# Mutations in a minibinder designed against UreD

The target was the urease accessory protein UreD from Rhodobacterales. Its site consisted mainly of a strand, neighbouring strands and a short helix. All structures and binding outcomes were calculated, and would need testing by experiment.

Target sequence: MSAETMVAQEMSLSHLSSSADAPHVVQPRARGRLRVSSKLRDGRSVIDELHQAGSFKVVFPNTSRQTLEAVTVNTAGGITGGDRFNATFEAGADTQVTVTTQAAERAYRAVGPVAGSLCTDIAVQAGAEFAWLPQETILFDGARLKRRMQIDLVADAGLLFVEPLVFGRTARGEALTDVMFDDAVSIRRAGVPLFEDAVRLTGDLTAQMARRAGGAGALATLVYVGKDAEHHLGRLREMLTLTAGASLLAPDILHLRLLAPDSFILRQTLVPVLEHLRAGPLPRVWRI

Starting binder sequence: MKKFKFVFDLNMTLEEIKERARELKRENEERPIEELKKWFMGANPGYPKEEVDEAFAEVMKED

Backbone model:
Amino acid sequence: MSAETMVAQEMSLSHLSSSADAPHVVQPRARGRLRVSSKLRDGRSVIDELHQAGSFKVVFPNTSRQTLEAVTVNTAGGITGGDRFNATFEAGADTQVTVTTQAAERAYRAVGPVAGSLCTDIAVQAGAEFAWLPQETILFDGARLKRRMQIDLVADAGLLFVEPLVFGRTARGEALTDVMFDDAVSIRRAGVPLFEDAVRLTGDLTAQMARRAGGAGALATLVYVGKDAEHHLGRLREMLTLTAGASLLAPDILHLRLLAPDSFILRQTLVPVLEHLRAGPLPRVWRI
Amino acid sequence: MKKFKFVFDLNMTLEEIKERARELKRENEERPIEELKKWFMGANPGYPKEEVDEAFAEVMKED
Repeated sequence: MSAETMVAQEMSLSHLSSSADAPHVVQPRARGRLRVSSKLRDGRSVIDELHQAGSFKVVFPNTSRQTLEAVTVNTAGGITGGDRFNATFEAGADTQVTVTTQAAERAYRAVGPVAGSLCTDIAVQAGAEFAWLPQETILFDGARLKRRMQIDLVADAGLLFVEPLVFGRTARGEALTDVMFDDAVSIRRAGVPLFEDAVRLTGDLTAQMARRAGGAGALATLVYVGKDAEHHLGRLREMLTLTAGASLLAPDILHLRLLAPDSFILRQTLVPVLEHLRAGPLPRVWRI
Repeated sequence: MKKFKFVFDLNMTLEEIKERARELKRENEERPIEELKKWFMGANPGYPKEEVDEAFAEVMKED
């Protein structure tokens, strides 16, 4: 039975499965590993190393002649308690790499206290540029997800990073009353800590969002590292018509956090911002 | 060496907001605290301005 069939079978049977008090039934847990690196060949960024295992796959559509585009696929169809995913990406010297996802990631209700885990390591070598452009992560009520990302930049490496987040089924009138989302990214440049950012959402998220985020149903974090970062600040502030903050932390580092009522409104703001910063269109999977 | 550390966390008490403000101040001693308040508000958009103003005003009175 395939991992996709197992996940779909679990989802279709979830309301019929064990009672809330049924202990110690071991559920299948998704595991995935992914390693992708790039090298320059004839002016083009191409695959250097590729390893994939378990429920983590990657595909490489033909898009730009100069950019390697990797589209990750979680073949388990989501993340629940105890799931473990690990990914490593390296943009080799003078390459351009974009990583995105086939679809929105889904963090489902966890059975028991153990969080799902997603760890990502990114290395960007001299003269390389890396764009981290996943589609949304959807948190459902009862989700328990821990994410960690480490990004290591050589001194002149460029980065465009976004993490869009959507709060479940609020359009259906459902509340997120018990979540644990612990997300952190750490960025080093030339081995020296440059920037850390975290998103910590615990407990009754619906009540917290009403109190301290204007009832928002979506959140995005963006980091841009590039020599032209300072020149973008004014334009970005003009493009941000909703609750948002844009900060120039250093001449080459922009941080943006924005809130939106839902994923549709989030994209209306976020897509133009991302296309401006990358000076080009987003991956096809974002446009469909 | 400077270290920029932001947290989006909707569950902070006033004292925890003040501790975040103190951390920003310690890590960025050469920057005016009004700039650091803007960084906090940018990292935590939607926080009621009054709560942020109260926390940063109290931290400004220290030292």

The 63-residue binder initially paired its strand with target E196, A198 and R200, while its loops reached target R212 and R257. Residues numbered above 63 belong to the target. Each step was made from, and compared with, the best design so far.

## 1. F4S, N11M and P45E

F4S, N11M and P45E together gave a large predicted loss and were not kept. In the binder strand, F4 had rested against target F195 and L249. In the loops, N11 had touched Q208, and P45 had lain against T243, A244, R257 and L259. The variant could not be placed reliably. Reduced nonpolar contact was a plausible cause, but no single mutation could be blamed.

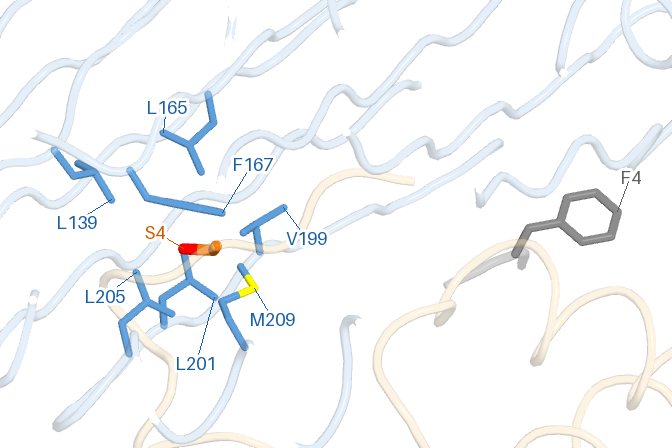
F4S with the variant overlaid on the earlier pose, showing target V199, L201 and M209 (old side chain gray, new orange, target residues blue). These views use one predicted model apiece and draw its polar contacts as dashes; only those that persist from model to model count as bonds in the text.

## 2. K3P

K3P, in the binder's N-terminal loop, ranked about the same and was not adopted. Proline gave up the lysine's salt bridge to target E196 and instead touched P193, L194 and F195. Binder F6 gained contact with S247, while W39 lost L249. These exchanges may have cancelled out.

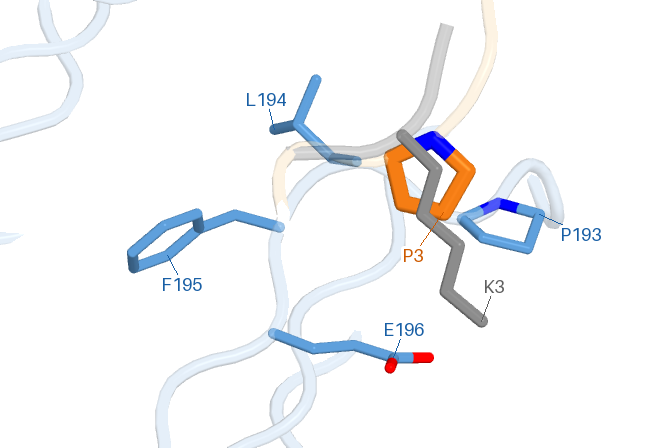
K3P with target P193, L194, F195 and E196.

## 3. F8Q, R31L and A43Y

With F8Q, R31L and A43Y, the binder was far less likely to bind, by the model, and the set was dropped. Strand residue F8 had sat among target V199, L201, L219, R257 and L259, a largely hydrophobic patch ill suited to glutamine. In the loops, R31 had hydrogen-bonded to the L249 backbone, and the A43 backbone, at the end of a helix, to R257. No dependable pose emerged, and the three effects could not be separated.

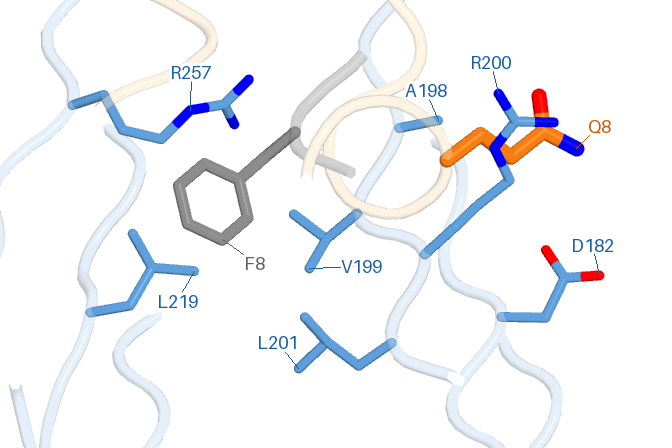
F8Q with the variant overlaid on the earlier pose, showing target V199, L201, L219 and R257.

## 4. M12N

The loop mutation M12N left predicted binding essentially unchanged and was not retained. Both residues hydrogen-bonded to target R212 through their backbone, which may explain the tolerance. Binder N11 gained hydrogen bonds to T202 and Q208, whereas L10 lost contact with Q208 and A213, and Y47 lost its backbone bond to R212.

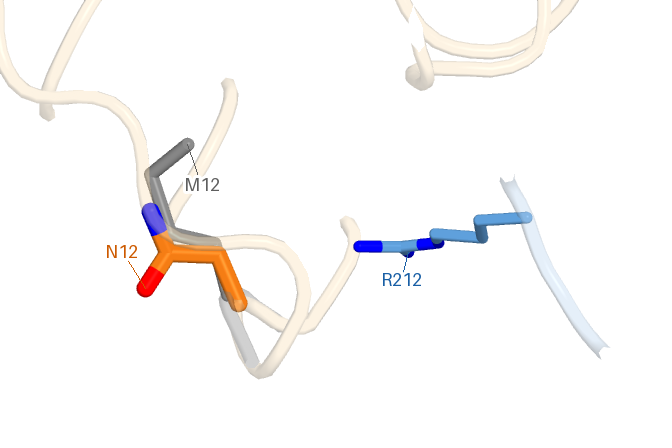
M12N with target R212.

## 5. K5Y, L10E and A43K

Combining K5Y, L10E and A43K was expected to make a much weaker binder, so the starting design stood. Strand residue K5 had touched target E196, and loop residue L10 had nestled against Q208, M209, R212 and A213. The variant's placement was uncertain. Charge in place of that leucine, or a lysine near target R257, could have been unfavorable.

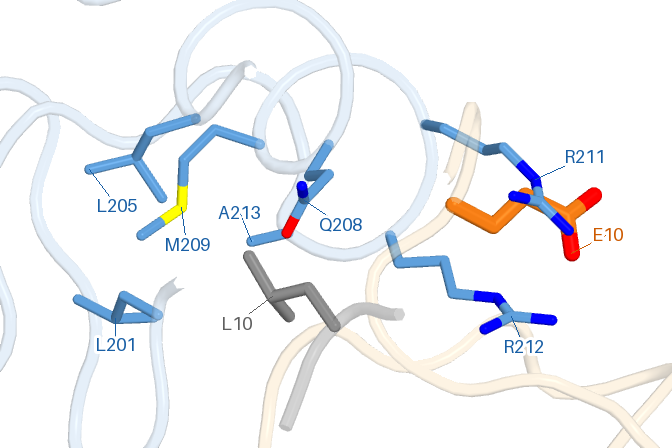
L10E with the variant overlaid on the earlier pose, showing target Q208, M209, R212 and A213.

## 6. K3M

K3M made no appreciable difference to the ranking and was set aside. Methionine touched target P193 and E196 but could not form the lysine's salt bridge. As in step 2, that charge pair appeared dispensable.

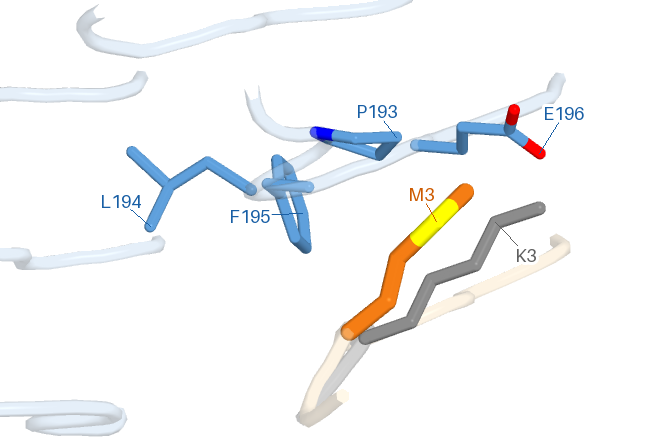
K3M with target P193, L194, F195 and E196.

## 7. K2P

K2P gave a predicted gain and became the best design so far. The lysine, in the N-terminal loop, had only grazed target P193, whereas proline lay against P193, L194, F195 and E196. Binder F4 added contacts with L194 and I253, and F8 with M209. The rigid, nonpolar ring may have settled the start of the strand against the target. This apparently outweighed losing the K3 salt bridge, the L10 contact with A213 and the Y47 backbone bond to R212.

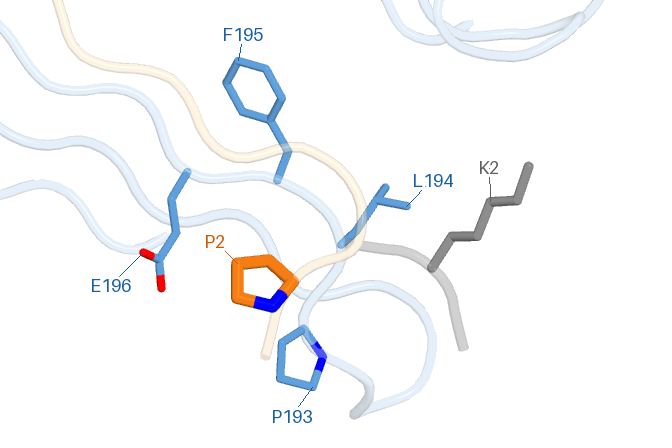
K2P with the old binder overlaid on the new pose, showing target P193, L194, F195 and E196.

## 8. F4I, A43R and P45E

The variant carrying F4I, A43R and P45E ranked far lower and was discarded. I4 still touched target F195 and L249, but lost the phenylalanine's contacts with L194, A250 and I253. R43 lacked the backbone bond to R257, and E45 kept none of the proline's contacts consistently. Binder Y47 also lost its hydrogen bond and packing with R212. Losses in several places probably added up.

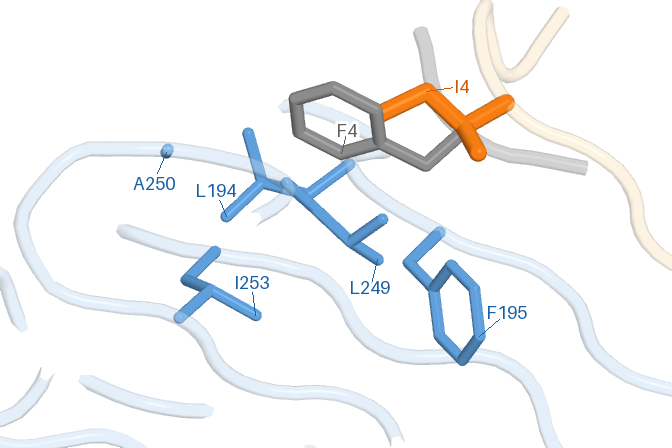
F4I with target L194, F195, L249, A250 and I253.

## 9. K3Y

K3Y produced a large predicted loss and was not carried forward. In the K2P design, the K3 backbone had hydrogen-bonded to target L194. Tyrosine lost this bond, although it touched P193, L194 and E196 and hydrogen-bonded to E196. Binder P2 lost its contacts with P193, F195 and E196, suggesting that the bulky ring gained its place at its neighbour's expense.

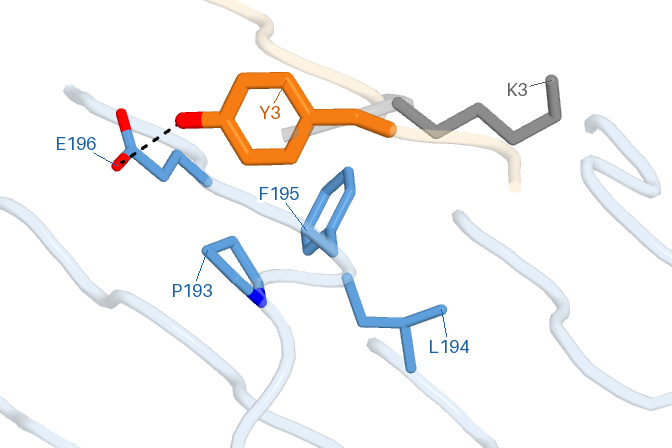
K3Y with target P193, L194, F195 and E196.

## 10. K3T, F4M and A43I

By the model, K3T, F4M and A43I together made binding much less likely, and none was kept. T3 had no persistent target contact. M4 retained only L249 and the backbone bond to E196, so backbone pairing with L194 was lost at both positions. I43 kept its bond to R257 and added contact with H255, but binder N11 and R31 lost hydrogen bonds. Fraying at the start of the strand may have contributed.

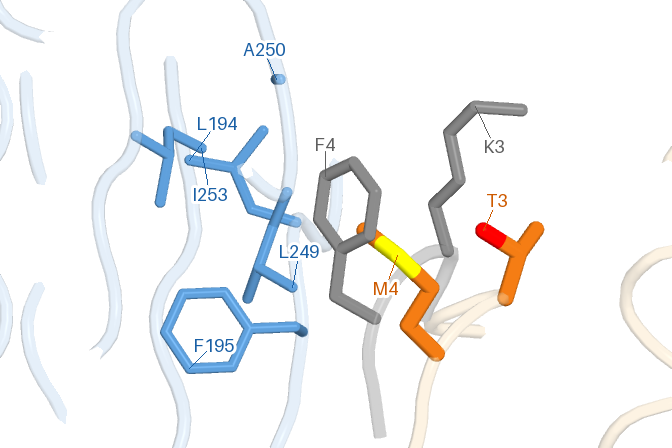
F4M and K3T with target L194, F195, L249 and I253.

## 11. F4Y, N11R and E51I

F4Y, N11R and E51I were expected to yield a stronger binder, and all three entered the best design so far. Y4 preserved the backbone pairing and most of the ring contacts, and added a hydrogen bond to the target L249 backbone. R11 lay against T202 and Q208, giving up the asparagine's hydrogen bonds to Q208 and R211. In a binder helix, I51 hardly reached R212, with which glutamate had formed a salt bridge. The tyrosine hydroxyl offered one explanation, but its effect was not isolated.

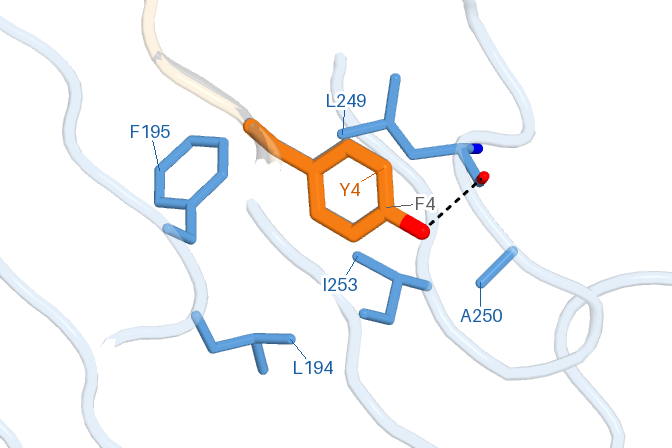
F4Y with target L194, F195, L249 and I253.

## 12. D9W, L10M and A43L

A large predicted loss followed D9W, L10M and A43L, which were rejected. Loop residue D9 had touched target R200, L10 had contacted Q208, M209 and R212, and A43 had bonded to R257. No trustworthy pose was obtained. The bulkier W9 or L43 might have crowded the interface, but the contacts did not establish a cause.

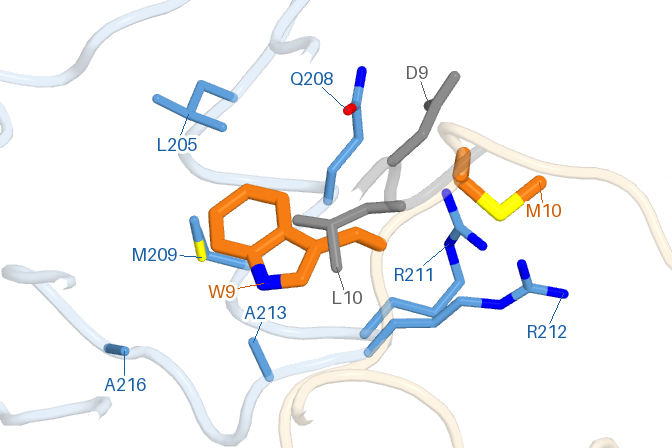
L10M and D9W with the variant overlaid on the earlier pose, showing target Q208, M209 and R212.

## 13. F8R

F8R alone ranked far lower and was not adopted. The phenylalanine had contacted target V199, L201, M209, L219, R257 and L259, whereas the variant had no well-defined placement. Burying a positive charge among hydrophobic residues, beside R257, was probably costly. A need for a nonpolar side chain here would also fit F8Q in step 3.

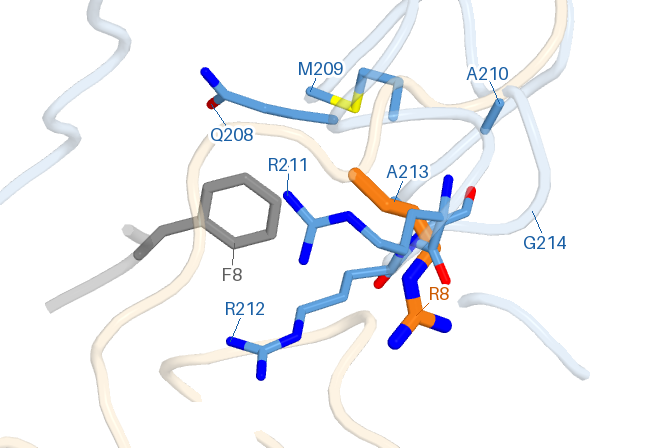
F8R with the variant overlaid on the earlier pose, showing target Q208, M209 and R212.

## 14. P2F, K3A and L10A

P2F, K3A and L10A gave what was expected to be a much weaker binder and were not retained. F2 only brushed target P193 and L194, and A3 touched P193 but lost the backbone bond to L194. The short A10 reached only Q208, losing M209 and R212. Binder Y4 and V7 also shed contacts, suggesting that both ends of the strand had loosened.

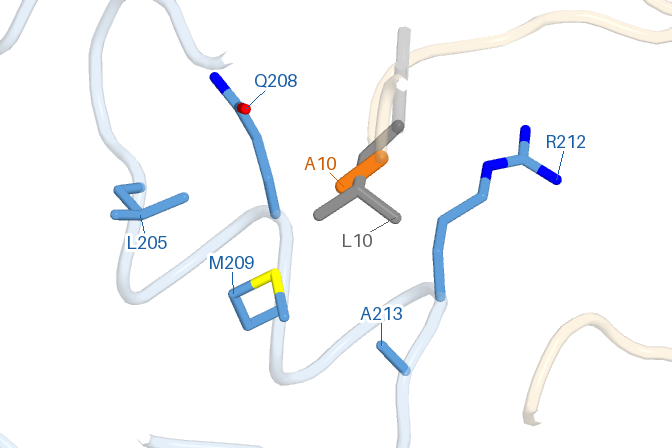
L10A with target Q208, M209 and R212.

## Final design and preferences of the site

The best design came from step 11 and carried K2P, F4Y, N11R and E51I. It ranked far higher than the start, and its interface was predicted with confidence.

Final binder sequence: MPKYKFVFDLRMTLEEIKERARELKRENEERPIEELKKWFMGANPGYPKEIVDEAFAEVMKED

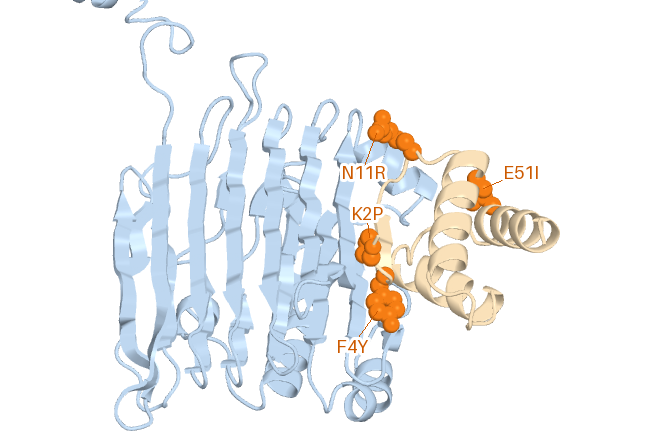
The final complex, with the target pale blue, the binder pale orange and side chains differing from the start as orange spheres.

The predictions favored a binder strand paired through its backbone with target L194, E196, A198 and R200, preceded by proline at position 2. Aromatic side chains at binder positions 4, 6 and 8 covered the hydrophobic surface, with Y4 and F6 against F195 and L249, and F8 among V199, L201 and L219. Single mutations supported P2 and F8 most directly, while F6 was never varied.

Binder L10 against the target helix, a small A43 and P45 near R257 also appeared worth keeping, although they were changed only in combinations. Position 12 tolerated asparagine, and the salt bridges from positions 3 and 51 appeared dispensable. The predictions argued against charge at position 8, tyrosine at position 3 beside P2 and, less certainly, nonaromatic residues at position 4.